# Designing a minibinder against a Bacillota nucleotidyltransferase domain

A methionine sits midway along a helix of the target, a nucleotidyltransferase domain-containing protein from Bacillota. Its flexible, sulfur-bearing side chain marks the middle of the site considered here, which has acidic residues toward one end and basic residues toward the other.

Target sequence: MPSQRIRQDIEQIVQAYTDLLRKELDLQSVYIFGSYVNGNATEDSDIDVAVVANDFSGDSIEDTMRLMKIRREVDIRIEPHPFQSEDFQDDYPFVKEILENGSEVFSQPVR

The binder is a helical protein of 90 residues that faces this site with its first two helices and the loop between them.

Starting binder sequence: MEQKVRNLFRTAVNYAREELDPDMAEFMARRFLKYGREIIGKAPHPEEIKVILEKGAAAANLFVAGRISQDELLRRLESLFREFEEVAGQ

In silico complex, binder last:
Amino acid sequence: MPSQRIRQDIEQIVQAYTDLLRKELDLQSVYIFGSYVNGNATEDSDIDVAVVANDFSGDSIEDTMRLMKIRREVDIRIEPHPFQSEDFQDDYPFVKEILENGSEVFSQPVR
Amino acid sequence: MEQKVRNLFRTAVNYAREELDPDMAEFMARRFLKYGREIIGKAPHPEEIKVILEKGAAAANLFVAGRISQDELLRRLESLFREFEEVAGQ
Repeated sequence: MPSQRIRQDIEQIVQAYTDLLRKELDLQSVYIFGSYVNGNATEDSDIDVAVVANDFSGDSIEDTMRLMKIRREVDIRIEPHPFQSEDFQDDYPFVKEILENGSEVFSQPVR
Repeated sequence: MEQKVRNLFRTAVNYAREELDPDMAEFMARRFLKYGREIIGKAPHPEEIKVILEKGAAAANLFVAGRISQDELLRRLESLFREFEEVAGQ
């Protein structure tokens, strides 16, 4: 199953979301994962998006709610998953799955 | 565990005061129920706190269903948060 292949409309939705996120966060990267990258999207499928940033609070509820507030300007199917940059390491199975099988939409250029 | 519940209520109240759409409320309801399942054996008065969390989920679900306004959800969450703090302070 091609984990890197994403429908163009889904990619455009998440790119629009990324553009808004960059205005509000010290954003490091954005990945699409889950059913849309696995080819298993169903009628109820959310667009799972990992959002990696340096300035999240560290409280998963607060950080997720912040991201959900932003998505309403884009597409309510977006299911955001916040990660502090230091926690987005491949020694955690969930993160490893995203890094290995997800689709990278944005990565902060080194400057 | 009690600090996680306090943080959930604080966050829920803050967003109910500002801007809250039904999907955010649905997420809130799921977390209220998740913490209600997790509280057993992890805090003093776990059954009382579980009921408070279940009431929080119920209020959020009523807002999702369009049965109460955001202002009414806020009032209920504020009341439940005070109830939680009283129970947790025993």

All structures and binding outcomes described here come from a computer model, and none has been measured in the laboratory. Each round makes one replacement in the running best, initially the starting design, and compares the variant with it.

1. What happens with L20Q, which puts glutamine in the binder's loop where Leu20 only grazes the target's Met65? Computed binding goes down sharply, and the starting design stays. The model can no longer place the binder with confidence. So slight a contact hardly explains the loss, but leucine may help hold the loop and its flanking helices in shape.

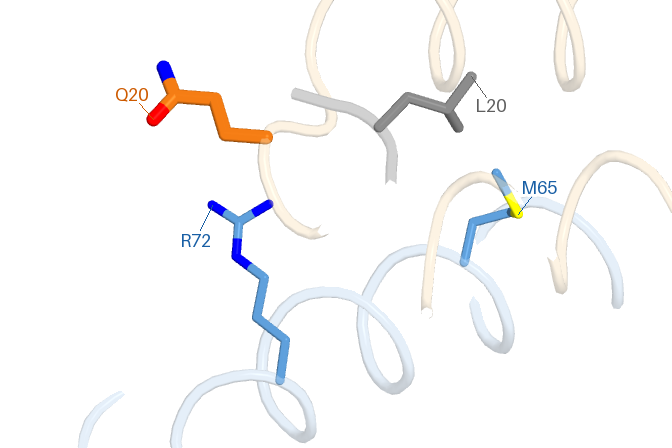
L20Q overlaid on the earlier pose near target Met65 and Arg72, with the old side chain gray, the new one orange and target residues blue. Dashes in these pictures mark polar contacts in a single prediction; the discussion ignores those that don't recur across predictions.

2. Met28, on the binder's second helix, also lies at the edge of the target's Met65, so how does M28K fare? The variant is predicted to bind far more weakly and is set aside. No reliable arrangement of the complex emerges. Lysine is long and flexible like methionine, but it probably brings a charge into a place that is sheltered from water.

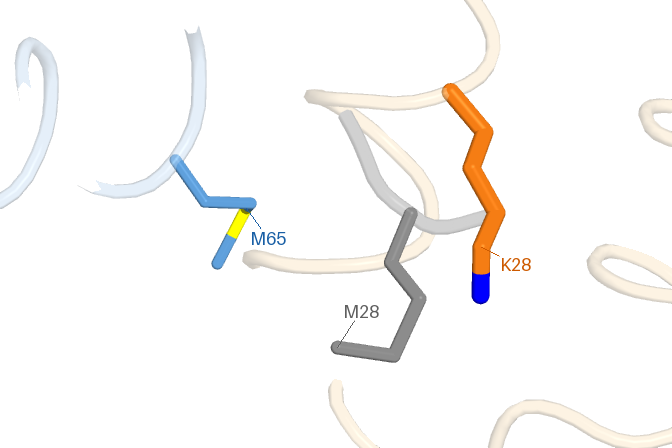
M28K on the binder, shown with the target's Met65.

3. Farther along that helix, Tyr35 brushes the target's Ile61. What does Y35D do? Predicted affinity falls steeply, so tyrosine remains. With the binder's position now uncertain, there are no new contacts to interpret. A plausible reading is that a short, charged aspartate cannot supply the nonpolar cover that the ring gives to Ile61 or to the binder's own helices.

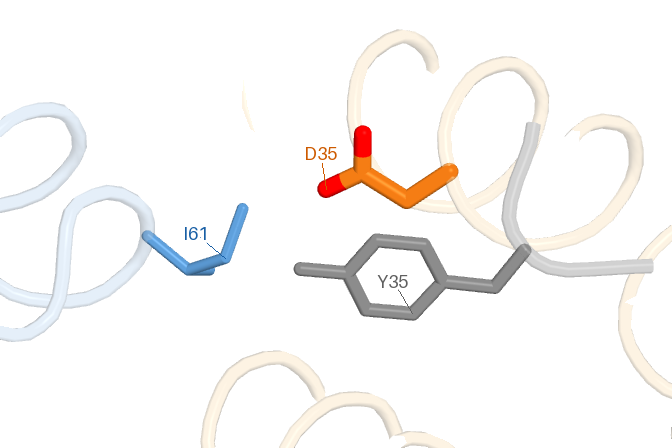
Y35D superimposed on the earlier pose, beside target Ile61.

4. The binder's Arg31 rests against the target's Ile61. How does the shorter, neutral side chain of R31N compare? It outperforms the starting design in silico by a wide margin and becomes the running best. Asn31 still lies against Ile61, so a change of partner does not explain the gain. It may fit more easily than arginine while removing a charge from beside a hydrophobic residue.

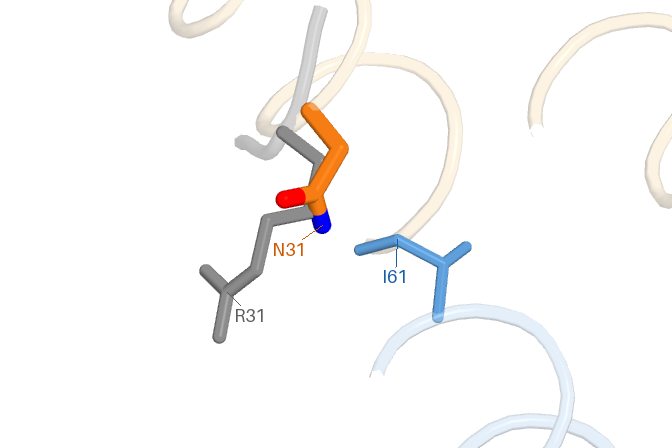
R31N on the binder, facing the target's Ile61.

5. What comes of T11N on the binder's first helix, where Thr11 contacts the target's Glu62 and Met65? Computed binding goes down a long way, and threonine is retained. The model finds no convincing placement for this variant. Both side chains are small and polar, but threonine has a methyl group that may suit Met65, whereas asparagine presents an amide that needs hydrogen-bond partners.

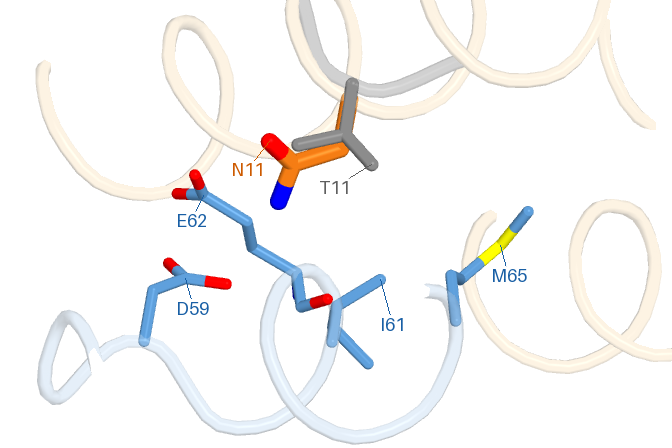
T11N laid over the earlier pose, with target Asp59, Ile61, Glu62 and Met65.

6. In the running best, the binder's Met28 sits against the target's Met65. What is the effect of M28L? Predicted affinity rises, and Leu28 is carried forward alongside Asn31. Leucine touches the same target residue. It keeps the position hydrophobic, as lysine does not, and its branched, less flexible side chain may fill the space with a smaller loss of freedom than methionine.

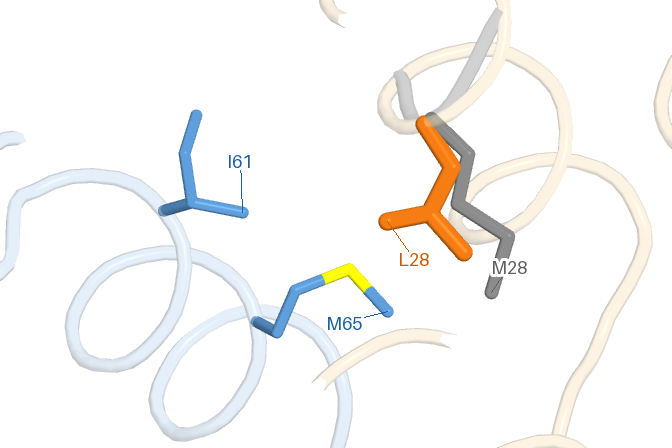
M28L on the binder, with target Ile61 and Met65.

7. The binder's Met24 reaches across the target's Met65, Met68 and Lys69. How does the design respond to M24N? Computed binding is about the same, and the running best keeps methionine. Asn24 touches Met65 and Met68 and forms a hydrogen bond to the backbone of Met65. Nearby, the target's Arg72 trades its salt bridge with binder Glu19 for one with Asp23. Binder Thr11 also gains contact with target Glu62, while binder Tyr15 loses target Lys69, so gains and losses may cancel.

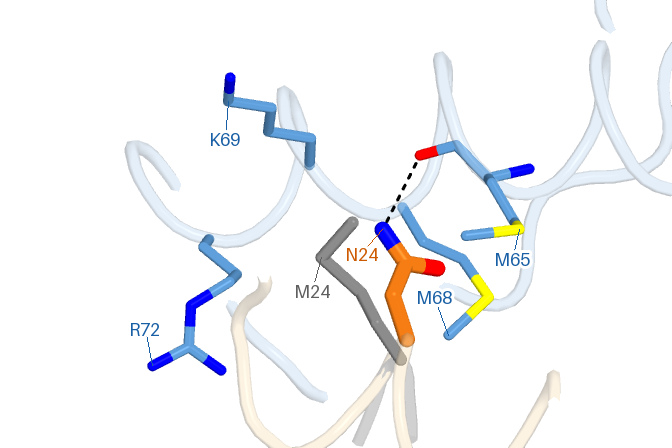
M24N among the target's Met65, Met68, Lys69 and Arg72.

8. What about A88V on the binder's fourth helix, where Ala88 has no lasting contact with the target? Predicted affinity holds steady, and the replacement is not adopted. Valine makes no lasting contact either, and its extra bulk is presumably accommodated without disturbing the binding face.

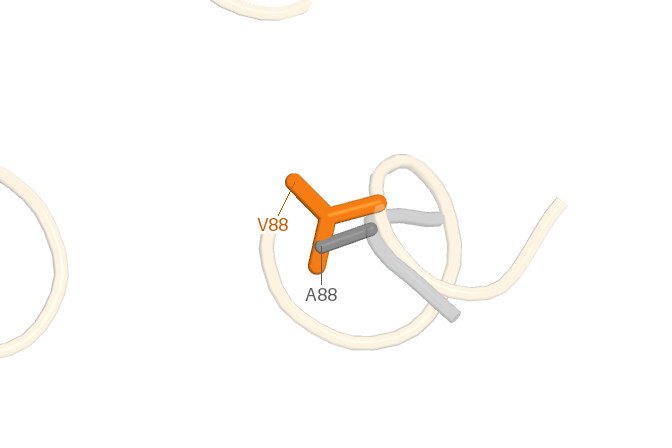
A88V on the binder, with no target residue near enough to draw.

9. With the binder's Asn31 lying against the target's Ile61, what follows from N31V? The variant underperforms the running best in silico, so asparagine stays. Valine still meets Ile61, and binder Thr11 gains contact with target Glu62, neither of which explains the decline. Perhaps valine's branching next to the backbone suits this helix poorly. A hydrophobic neighbor does not always call for a hydrophobic partner.

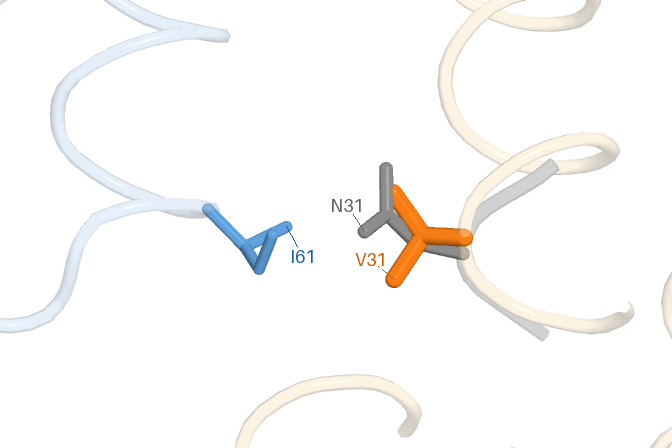
N31V on the binder, next to target Ile61.

10. The binder's Leu28 leans on the target's Met65. What happens when L28A shortens it to a methyl group? The design is predicted to bind much more weakly, and leucine keeps its place. The model cannot settle on a position for the binder. Alanine favors helices but probably leaves a hollow here. Taken with the lysine and methionine variants, this suggests that the position needs bulk as well as nonpolar character.

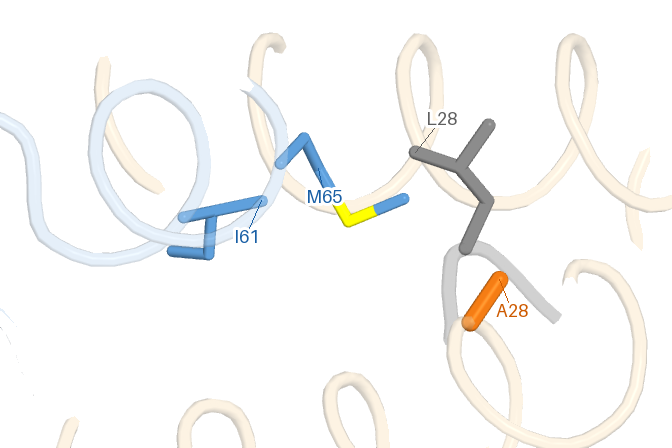
L28A shown with the target's Ile61 and Met65.

11. The ring of the binder's Phe27 spans the target's Ile61, Thr64, Met65 and Met68. How does another hydrophobic side chain do in F27M? Predicted affinity falls a great deal, and the variant is dropped. Methionine reaches all the same residues, so the contacts alone give no reason. A broad, rigid ring likely covers this patch more snugly than a thin, flexible chain.

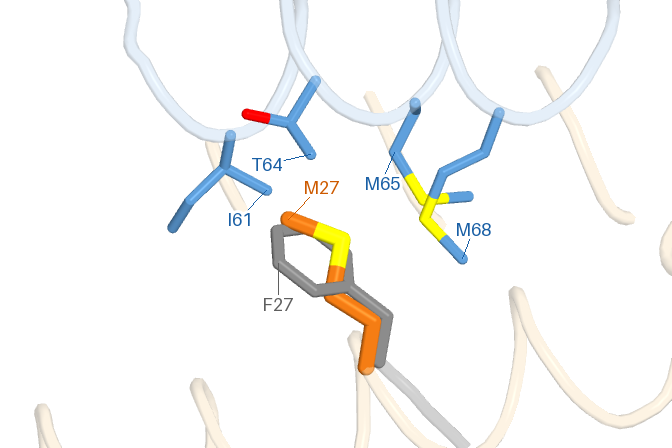
F27M opposite target Ile61, Thr64, Met65 and Met68.

12. And F27W, which enlarges the ring that the binder lays over that same patch? Computed binding is essentially unchanged, leaving Phe27 in the running best. Tryptophan keeps phenylalanine's partners, while binder Asn7 gains contact with target Asp59 and binder Thr11 with target Ile61. The site appears to have room for either flat aromatic side chain, with no evident reward for the larger one.

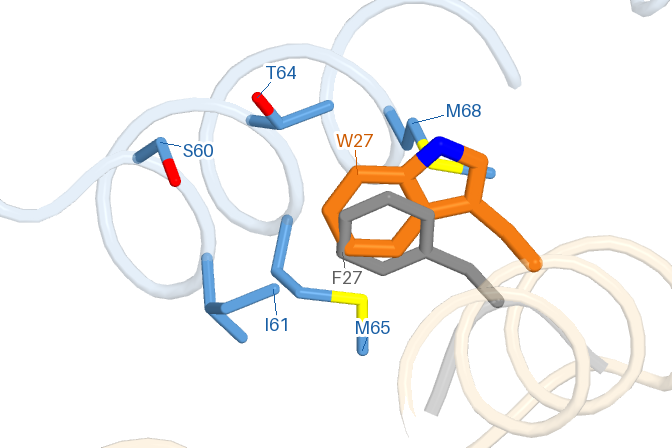
F27W with target Ser60, Ile61, Thr64, Met65 and Met68.

13. What if F27E puts an acid where the binder's Phe27 covers the target from Ile61 to Met68? This variant underperforms heavily in silico, and phenylalanine again stays. Glutamate touches the target's Thr64, Met65 and Met68 but loses Ile61. Like methionine it lacks a ring, and it probably also pays to shed water from its charge against a largely nonpolar surface.

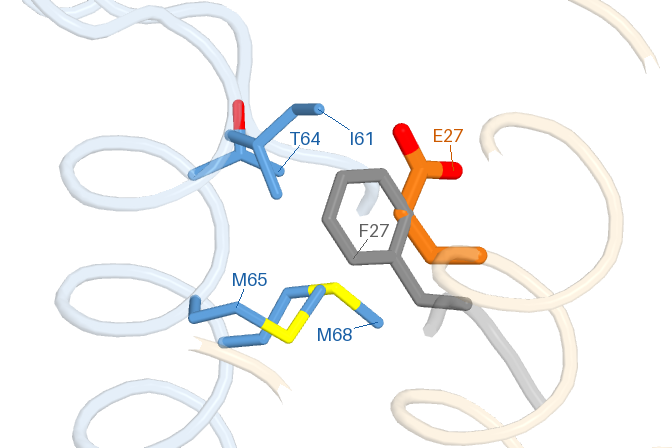
F27E beside the target's Ile61, Thr64, Met65 and Met68.

14. How does an acid fare in M24D, given that the binder's Met24 contacts the target's Met65, Met68 and Lys69? Predicted affinity stays roughly level, and the running best is unchanged. Asp24 keeps contact with Met65 and forms a salt bridge to target Arg72, as does binder Asp23. Meanwhile, binder Thr11 loses Met65, and binder Tyr15 loses Lys69 and its hydrogen bond to the backbone of target Arg66. Charge pairing may make up for the lost packing.

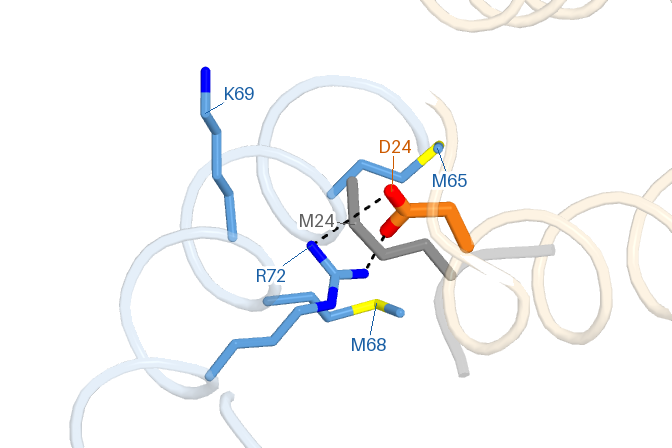
M24D near target Met65, Met68, Lys69 and Arg72.

15. Asn7, on the binder's first helix, forms a hydrogen bond with Asp59 in a target loop. What does N7I change? Computed binding hardly moves, and asparagine is kept. Isoleucine rests against Asp59, although its side chain cannot form the hydrogen bond. That bond may be worth little at the rim of the interface, where water can take its place.

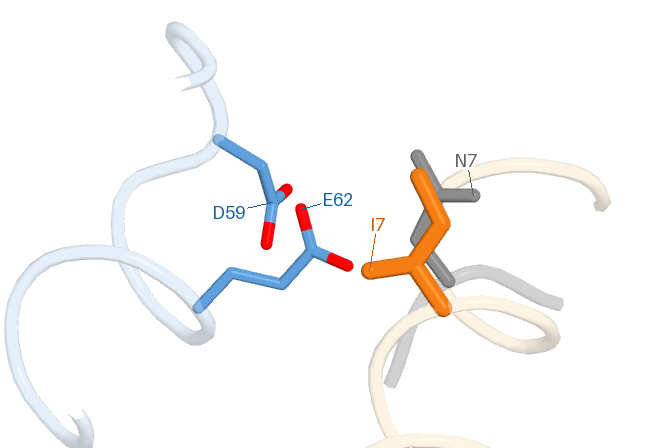
N7I on the binder, with target Asp59 and Glu62.

16. Next door, the binder's Leu8 presses against the target's Ile61. What is the result of L8W? The variant is predicted to bind far more weakly, so Leu8 remains. The modelled complex is too uncertain to show new contacts. Tryptophan is probably too bulky for this position, where it could crowd Ile61 or push the binder's helices apart.

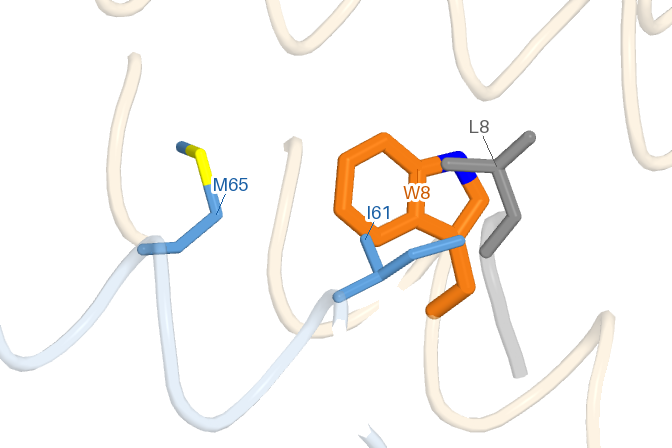
L8W alongside the target's Ile61 and Met65.

17. In the binder's loop, Asp21 lies against the target's Arg72. How does D21Y, trading an acid for an aromatic ring, turn out? Computed binding goes up, and Tyr21 joins Leu28 and Asn31 in the running best. Tyrosine also contacts Arg72, whose salt bridge shifts from binder Glu19 to Asp23, while binder Tyr15 loses contact with target Lys69. The ring may offer a good surface for arginine's flat, charged end, though the rearranged salt bridges could contribute too.

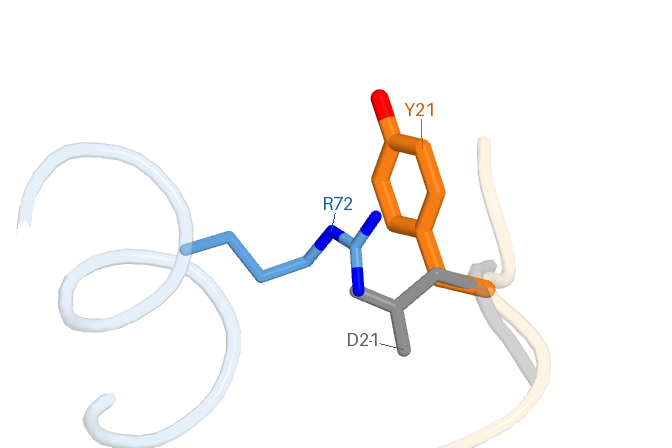
D21Y on the binder, beside the target's Arg72.

18. The binder's Asp23 now forms salt bridges with the target's Arg71 and Arg72. Where does D23I lead? Predicted affinity falls sharply, and aspartate is retained. Isoleucine touches the target's Met68 and Arg71 but has no charge to pair with the arginines. The new nonpolar contact apparently cannot replace the electrostatic attraction at this basic end of the site.

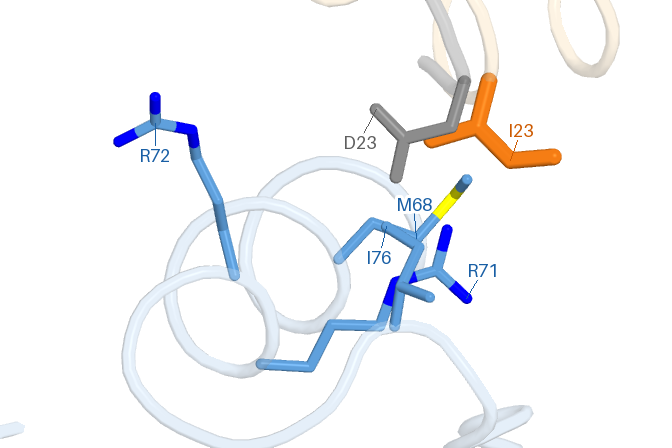
D23I with target Met68, Arg71, Arg72 and Ile76.

19. In the running best, the binder's Asn7 only skims the target's Asp59. What does a positive charge do here, with N7K? The variant is predicted to bind about as tightly as before and is not taken up. Lysine contacts Asp59 without a modelled salt bridge. As with isoleucine, the position is probably too exposed for the choice of side chain to matter much.

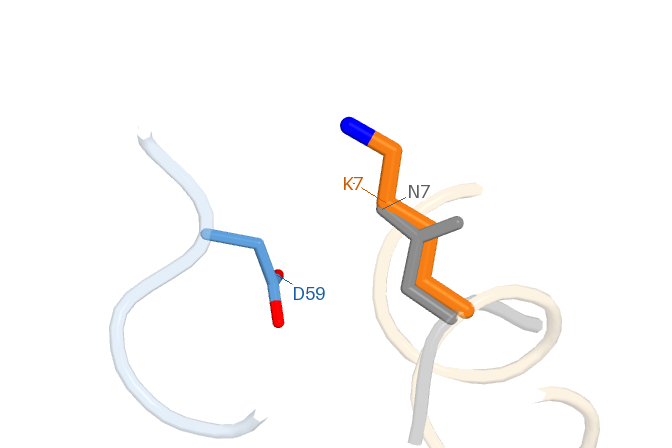
N7K on the binder, near the target's Asp59.

The best design overall is the one from round 17, which carries R31N, M28L and D21Y. It is predicted to bind far more tightly than the starting design, and the model is confident of its interface.

Final binder sequence: MEQKVRNLFRTAVNYAREELYPDMAEFLARNFLKYGREIIGKAPHPEEIKVILEKGAAAANLFVAGRISQDELLRRLESLFREFEEVAGQ

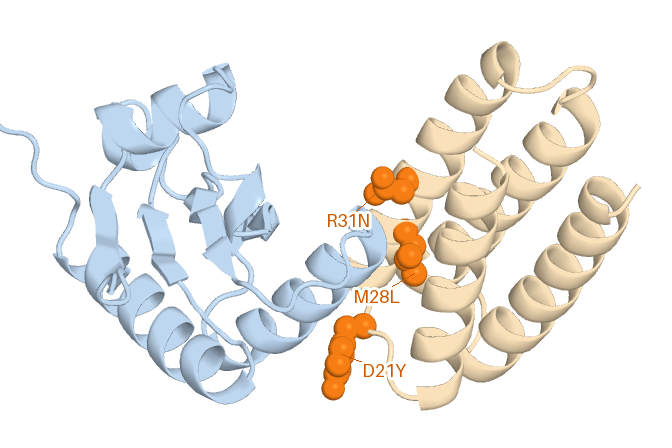
The whole final complex, with the target pale blue, the binder pale orange and the side chains that differ from the start as orange spheres.

The predictions favor a binder that fits closely over the target's Ile61, Met65 and Met68. On the binder, that means an aromatic ring at position 27, either phenylalanine or tryptophan, and medium-sized hydrophobic side chains at 8 and 28, where leucine does best of those tried. Around them, threonine is preferred to asparagine at 11, and asparagine to arginine or valine at 31. The binder's Leu20 and Tyr35 are worth keeping, although their starting contacts are slight.

Toward the target's Arg71 and Arg72, the predictions favor an acid at binder position 23 and tyrosine at 21. Binder positions 7, 24 and 88 tolerate the replacements tried. For computed binding, the changes to avoid are adding charge at 27, 28 or 35, making 20 polar, removing the ring at 27, shrinking 28 to alanine, crowding 8 with a large ring and giving up the negative charge at 23.